# Designing an antibody against a Sphingomonas head decoration protein

An arginine in a loop is the landmark of this site on the target, a head decoration protein from Sphingomonas. The binder, an antibody Fv, meets it with both chains.

Target sequence: MALTPTPYGNNPFQPGVAQDVFIPDQLIADPRLILTHGQRTITGGAYYKRGTVLGRITASNKLTIATAAANDGSQTPVEILADDVDATAGDVNGGTYGGGEFNANAVILGAGITLAAARDALAANRIFLRTPVSAADPT

Starting design: VH: QVQLQQSGAELVKPGASVKLSCKASGYTLTDSVLNWVRQRPEQGLEWIGWILLEEGITQYNEKFKGKATLTTDTSSSTAYMQLSRLTSEDSAVYFCARDTRDRTLAYWGQGTLVTVSA VL: DIVMTQSPATLSVTPGDRVSLSCRASQSIDNNVHWYQQKSHESPRLLIKYASESMSGIPSRFSGSGSGSDFTLSINSVEPEDVGVYYCQNADGKSWTFGAGTKLELK

Predicted structure:
Amino acid sequence: MALTPTPYGNNPFQPGVAQDVFIPDQLIADPRLILTHGQRTITGGAYYKRGTVLGRITASNKLTIATAAANDGSQTPVEILADDVDATAGDVNGGTYGGGEFNANAVILGAGITLAAARDALAANRIFLRTPVSAADPT
Amino acid sequence: QVQLQQSGAELVKPGASVKLSCKASGYTLTDSVLNWVRQRPEQGLEWIGWILLEEGITQYNEKFKGKATLTTDTSSSTAYMQLSRLTSEDSAVYFCARDTRDRTLAYWGQGTLVTVSA
Amino acid sequence: DIVMTQSPATLSVTPGDRVSLSCRASQSIDNNVHWYQQKSHESPRLLIKYASESMSGIPSRFSGSGSGSDFTLSINSVEPEDVGVYYCQNADGKSWTFGAGTKLELK
Repeated sequence: MALTPTPYGNNPFQPGVAQDVFIPDQLIADPRLILTHGQRTITGGAYYKRGTVLGRITASNKLTIATAAANDGSQTPVEILADDVDATAGDVNGGTYGGGEFNANAVILGAGITLAAARDALAANRIFLRTPVSAADPT
Repeated sequence: QVQLQQSGAELVKPGASVKLSCKASGYTLTDSVLNWVRQRPEQGLEWIGWILLEEGITQYNEKFKGKATLTTDTSSSTAYMQLSRLTSEDSAVYFCARDTRDRTLAYWGQGTLVTVSA
Repeated sequence: DIVMTQSPATLSVTPGDRVSLSCRASQSIDNNVHWYQQKSHESPRLLIKYASESMSGIPSRFSGSGSGSDFTLSINSVEPEDVGVYYCQNADGKSWTFGAGTKLELK
């Protein structure tokens, strides 16, 4: 039986009741290196899942999914969305990861953004995409 | 323990280039980020940029783009900084500093004095 | 670029004084500030990371506080060996900046 994580606004790892069970998160590769930002404005008119690679719109300083065709600054990956957000009815506040090590296979790339391009751009913000070591072979 | 050993002092003429080195010793550290910091005489610290020692990916302070070029030799755990078209304004001590991806400059080299004089 | 403004520029003290060194960022940087000490003819030394986390081996008289855009380094009983320049550093985002420093000197 799988437990569905409780959706939280800016904090997907917030403890709930005493019997909460945390399902292992495939996005985070090293939890000791995580740097978070809690007060980002997420725009774009869509539902965005945790792990979405975000770009910054220069004029408004808001974040949205990075796409290669964008020309407003958001074409350049800068952060990773920390929790699902629903921006379909307007901009919302959300948390992001601004540093740390993450599973390259778990990020969500916008149209035209290659993993190689995202890795390079995110590394400039100290966000490092790694291929994780299997849980059955920890070293 | 990690130590950073920087190359020796340089005396150069205006217009020249110089290449400074910063070698990590002790153990080879994957995932190291080498930062460069300038300190002009009786002035504060200026972050120049960093380079991922293994990957070679760089980030520069915009002020130093075109002035500084960062490279690495991963087999020797050495980072290099080339400074181009030197002027007297570039006379300074240049430090390398290492972080372990935690965005802190916890380990510093001894500094390299660069003097630019006609 | 985020500007880090330190005050005062110079602080003259007597051993035993409690002092506070101010650092203000031009925009919110959460807790992404670090404090360094540089004594004469030495490399900088990281004292406090992420606004308030003391580095191993740093005397307990040093402490950091603040968040957002206003940060303070406190020395609760200054000793003669604390003479030097103290820098705060922004480590948020792509471009890192240092404040101009506060020089701590004996009266």

That arginine, target Arg126, initially rests against heavy-chain Val33, Trp50 and Arg103 and light-chain Trp96, and pairs with heavy-chain Asp99. Nearby target strands present the aromatic Phe128 and the charged Arg40, Glu101 and Arg130. Numbering runs sequentially along each chain, without an antibody convention. All structures and outcomes here come from computation, not measurement. Each trial alters the working design, the best sequence so far.

Trial 1. Heavy-chain W50A/D99N comes with light-chain N32L. Trp50 lies against target Ala123, Ala124 and Arg126, Asp99 forms a salt bridge with that arginine, and Asn32 grazes target Leu35 and His37. The variant's predicted affinity sinks far below the working design's. No reliable pose emerges. Losing both an aromatic face and a negative charge around the arginine is a plausible cause, though no swap is isolated.

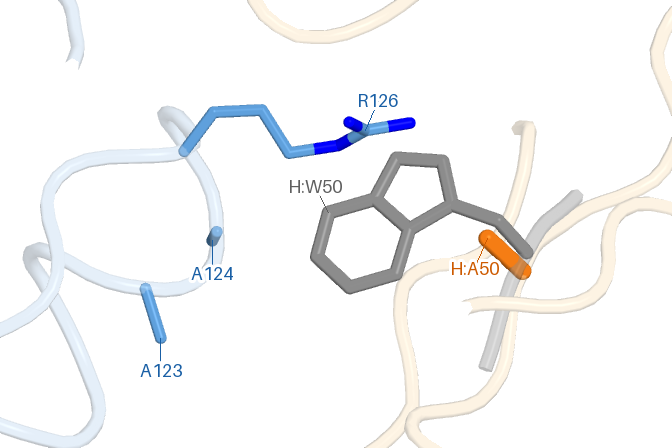
Heavy-chain W50A is overlaid on the earlier pose, with the old side chain gray, the new one orange, and target Ala123, Ala124 and Arg126 blue. These views use one predicted model apiece and draw its polar contacts as dashes; the text counts only contacts that most of the models share.

Trial 2. Heavy-chain D31S/D99L replaces two acids. Asp31 pairs with target Arg130 while sitting near the like-charged Glu101, and Asp99 pairs with target Arg126. The swaps seem to diminish computed affinity sharply. The binder cannot be placed with confidence, perhaps because two target arginines lose partners at once.

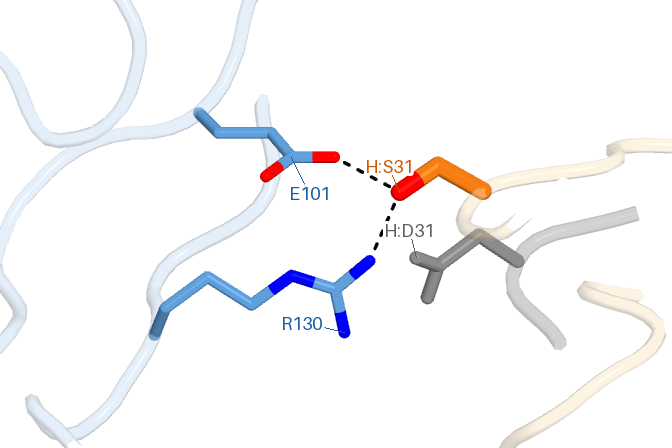
Heavy-chain D31S is shown with target Glu101 and Arg130.

Trial 3. Heavy-chain V33I/T104V alters Val33, which touches target Arg126, and Thr104, which has no lasting target contact. This sequence is predicted to bind much more tightly and becomes the working design. Ile33 still meets the arginine. Heavy-chain Trp50 and Ile57 now reach target Phe128, Ile57 leaves target Ala123, and heavy-chain Gln59 meets target Ala124. The more hydrophobic pair may settle the surrounding loops, but neither swap can take sole credit.

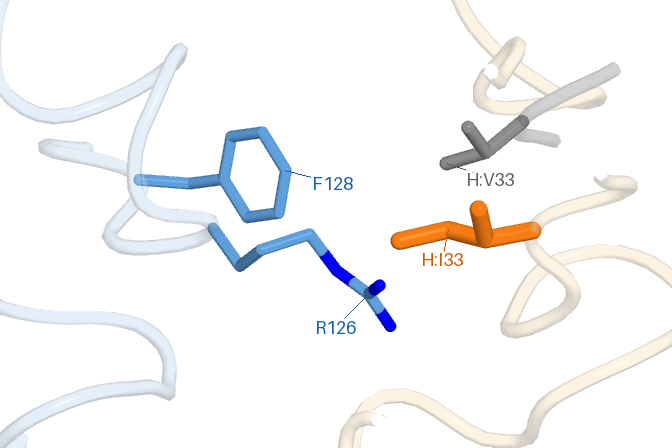
Heavy-chain V33I is shown with target Arg126 and Phe128.

Trial 4. Heavy-chain D31M/E55I replaces Asp31, now only brushing target Arg32 and Leu33, and Glu55, which pairs with target Arg130. With these swaps, the modelled binder appears to bind far less tightly. Its position is uncertain. Isoleucine cannot balance an arginine's charge, a likely cost, although the methionine may also contribute.

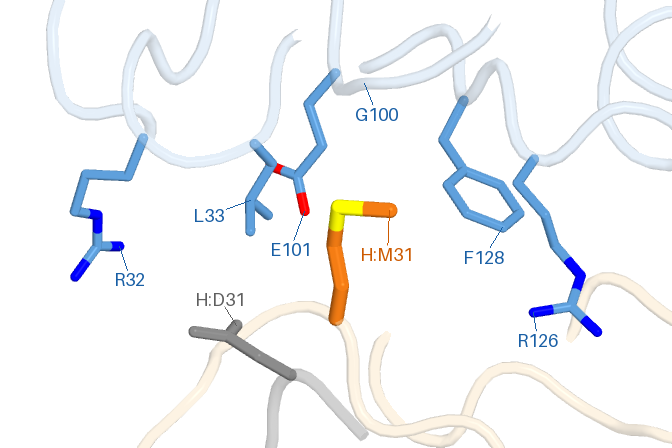
Heavy-chain D31M is shown with target residues including Arg32, Leu33 and Glu101.

Trial 5. Heavy-chain R103E reverses a charge. Arg103 rests on target Leu35 and Arg126 and hydrogen-bonds to the target backbone at Gly98 and Asn125. For R103E, predicted binding is lower. Glu103 keeps the packing but loses the hydrogen bonds. Although an acid looks attractive beside target Arg126, glutamate cannot donate hydrogen bonds to backbone carbonyls, which probably matters more.

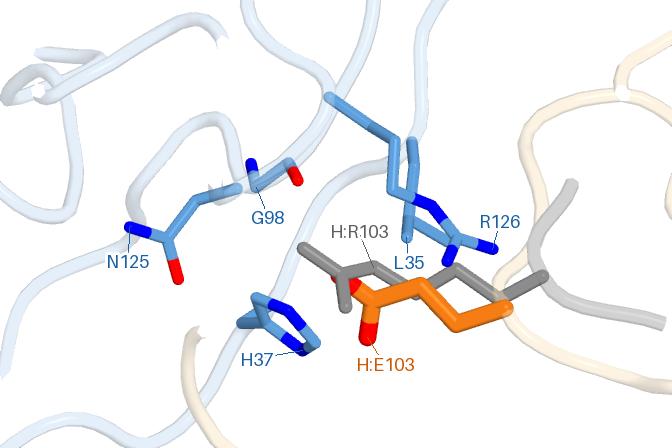
Heavy-chain R103E is shown with target Leu35, His37, Gly98, Asn125 and Arg126.

Trial 6. Heavy-chain W50E/R101Y comes with light-chain G93Y. Trp50 covers target Ala123, Ala124, Arg126 and Phe128. Arg101 touches target Leu33 and Phe128 and pairs with target Glu101, near Arg130, while Gly93 skims target Asn125. The variant is predicted to be a much worse binder than the working design. Without a dependable pose, one can only infer that losing the broad tryptophan ring and a salt bridge is costly.

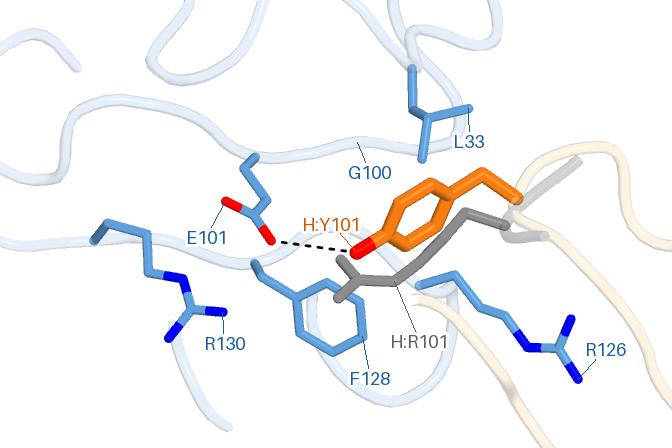
Heavy-chain R101Y is shown with target residues including Leu33, Glu101, Phe128 and Arg130.

Trial 7. Heavy-chain D99T/D102E comes with light-chain Y50H. Asp99 pairs with target Arg126, while Asp102 and Tyr50 only graze target Leu35. Computed affinity falls far below the working design's, and the placement is unresolved. Every variant replacing heavy-chain Asp99 has fared badly, suggesting that this acid matters, though other swaps always accompany its removal.

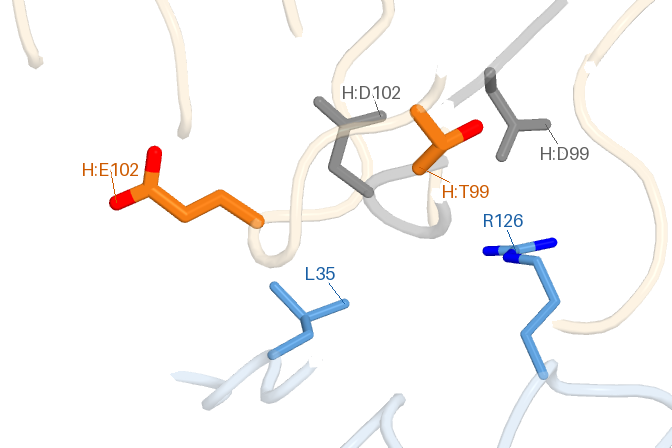
Heavy-chain D99T/D102E is shown with target Leu35 and Arg126.

Trial 8. Light-chain N32Q/D92E lengthens two side chains by one carbon each. Asn32 brushes target His37 and Arg40, and Asp92 pairs with target Arg40, near Glu79. The swaps seem to diminish predicted affinity greatly. Gln32 grazes target Leu35 and His37, while Glu92 keeps its neighbours and adds a salt bridge to target Arg56. These contacts do not explain the drop, though the extra length may fit poorly.

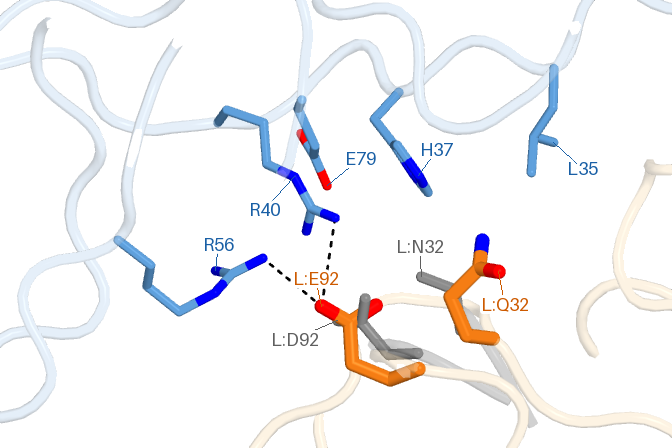
Light-chain N32Q/D92E is shown with target Leu35, His37, Arg40, Arg56 and Glu79.

Trial 9. Heavy-chain E54K reverses the charge of Glu54, which has no consistent target contact. The sequence containing E54K is expected to bind more tightly and becomes the working design. Lys54 has no steady partner either, so direct contacts offer no explanation. A longer-range electrostatic effect, perhaps involving target Glu101, is possible.

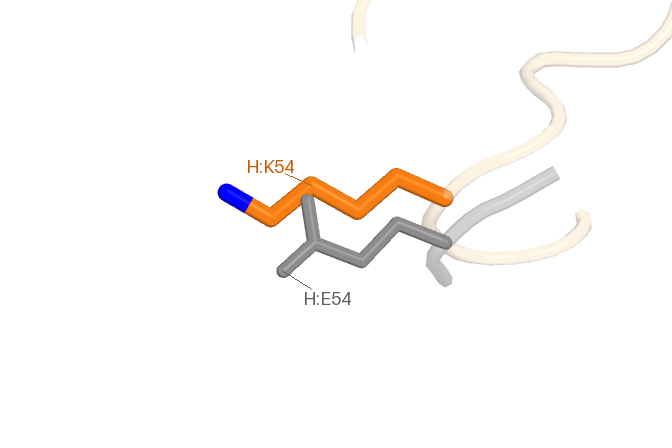
Heavy-chain E54K is shown with no target residue close enough to draw.

Trial 10. Heavy-chain L52Y replaces a leucine lying against target Phe128. With L52Y, the modelled binder appears to hold the target far less tightly. Tyr52 keeps that contact and hydrogen-bonds to target Glu101. Elsewhere, light-chain Asp92 gains a salt bridge to target Arg56, and heavy-chain Lys54 nears the like-charged target Arg130. The spot may prefer a compact nonpolar side chain, whatever extra bond a larger one offers.

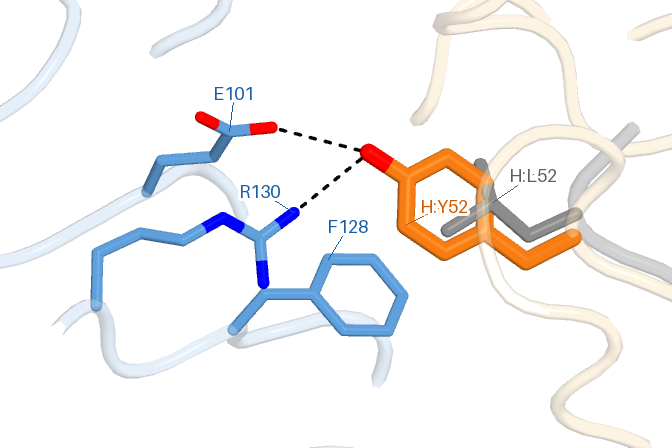
Heavy-chain L52Y is shown with target Glu101, Phe128 and Arg130.

Trial 11. Heavy-chain N35D/L52D replaces Asn35, which hydrogen-bonds to target Arg126, and Leu52, beside target Phe128. For this pair, computed binding is lower. Asp35 forms a salt bridge with the arginine, and Asp52 still touches the phenylalanine. Heavy-chain Lys54 pairs with target Glu101 but nears target Arg130, against which heavy-chain Glu55 now packs. Pressing a charge against a nonpolar ring may outweigh the new salt bridges, although the swaps' effects cannot be separated.

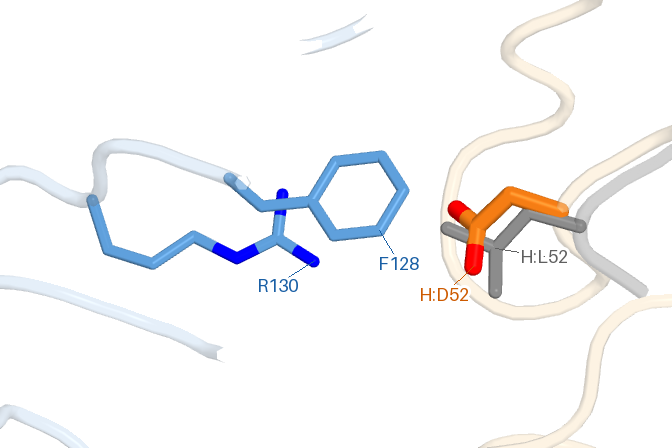
Heavy-chain L52D is shown with target Phe128 and Arg130.

Trial 12. Heavy-chain D102E comes with light-chain S28G/D30P. Asp102 skims target Leu35, Ser28 makes a backbone hydrogen bond with target Asn61, and Asp30 pairs with target Arg40. The variant is predicted to be a worse binder than the working design. The pose shifts, leaving Glu102 and Gly28 without steady contacts and Pro30 against target Arg56. Heavy-chain Gln59 gains hydrogen bonds to target Asp120, but heavy-chain Asp31, Trp50 and Arg103 lose interactions with target Arg32, Ala124 and Leu35, respectively. Flexible glycine and rigid proline may reshape the light-chain loop enough to disturb the wider interface.

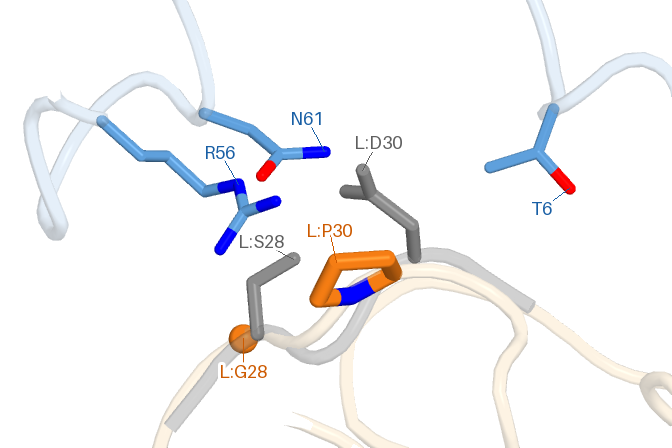
Light-chain S28G/D30P is shown with target Thr6, Arg56 and Asn61, the old binder overlaid on the new pose.

Trial 13. Light-chain Y50H/D92Y replaces Tyr50, which brushes target Leu35, and Asp92, a partner of target Arg40. Predicted affinity drops far below the working design's. His50 makes no lasting contact, Tyr92 merely grazes target Arg56 and Asn61, and heavy-chain Arg101 leaves target Phe128. Together with trial 8, this suggests that light-chain position 92 suits a short acid, though neither trial changes it alone.

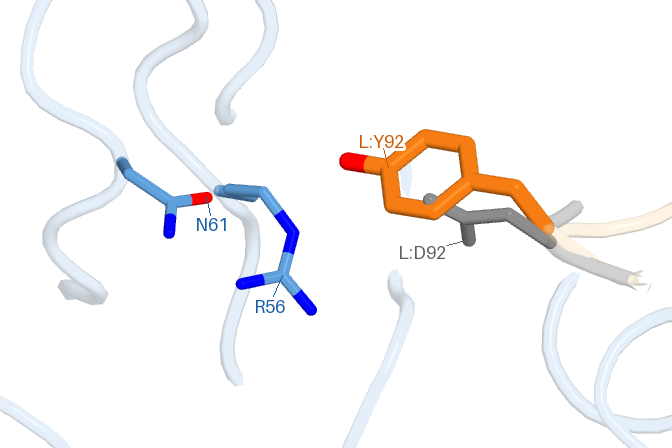
Light-chain D92Y is shown with target Arg56 and Asn61, the old binder overlaid on the new pose.

Trial 14. Heavy-chain I33L/E55D comes with light-chain D30Y. Ile33 touches target Arg126, while Glu55 and Asp30 pair with target Arg130 and Arg40, respectively. The swaps seem to enhance predicted affinity and are kept. Leu33 reaches both target Arg126 and Phe128, and Asp55 preserves its salt bridge. Tyr30 lies against target Gln39 and Arg40 and hydrogen-bonds to the backbone of target Asn61. Heavy-chain Arg101 now packs against target Glu101, which heavy-chain Lys54 also pairs with while nearing target Arg130. Heavy-chain Asp99 loses its salt bridge to target Arg126, so that bond appears dispensable here. Broader packing may explain the gain, which cannot be assigned to one swap.

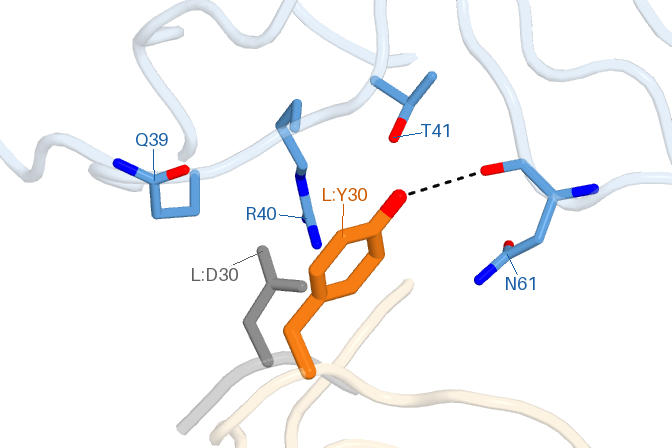
Light-chain D30Y is shown with target Gln39, Arg40, Thr41 and Asn61.

The trial 14 design is the best overall, with predicted binding far above the start. It carries heavy-chain V33L/E54K/E55D/T104V and light-chain D30Y.

Final design: VH: QVQLQQSGAELVKPGASVKLSCKASGYTLTDSLLNWVRQRPEQGLEWIGWILLKDGITQYNEKFKGKATLTTDTSSSTAYMQLSRLTSEDSAVYFCARDTRDRVLAYWGQGTLVTVSA VL: DIVMTQSPATLSVTPGDRVSLSCRASQSIYNNVHWYQQKSHESPRLLIKYASESMSGIPSRFSGSGSGSDFTLSINSVEPEDVGVYYCQNADGKSWTFGAGTKLELK

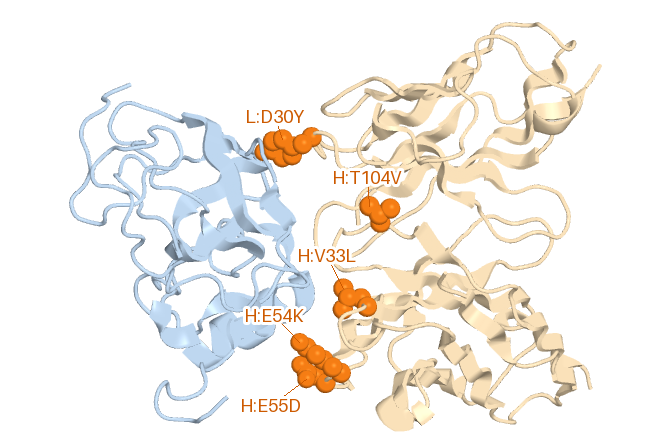
The final complex shows the target pale blue, the binder pale orange, and side chains that differ from the start as orange spheres.

The predictions favor nonpolar and aromatic packing around target Arg126 and Phe128, supplied by heavy-chain Leu33, Trp50, Leu52 and Ile57 and light-chain Trp96. Around that core, they favor complementary charges: heavy-chain Lys54 and Arg101 for target Glu101, an acid at heavy-chain position 55 for target Arg130, and light-chain Asp92 for target Arg40. Heavy-chain Arg103 supplies hydrogen bonds to the target backbone, and light-chain position 30 accommodates tyrosine. Heavy-chain Asp99 is prudent to keep, even though its salt bridge does not persist.

The predictions disfavor an acid at heavy-chain position 103 and tyrosine at heavy-chain position 52. Combined swaps argue, less firmly, against an acid at that same position 52, replacing heavy-chain Trp50, enlarging light-chain Asp92, or putting glycine and proline at light-chain positions 28 and 30. An added salt bridge or hydrogen bond does not by itself ensure better predicted binding.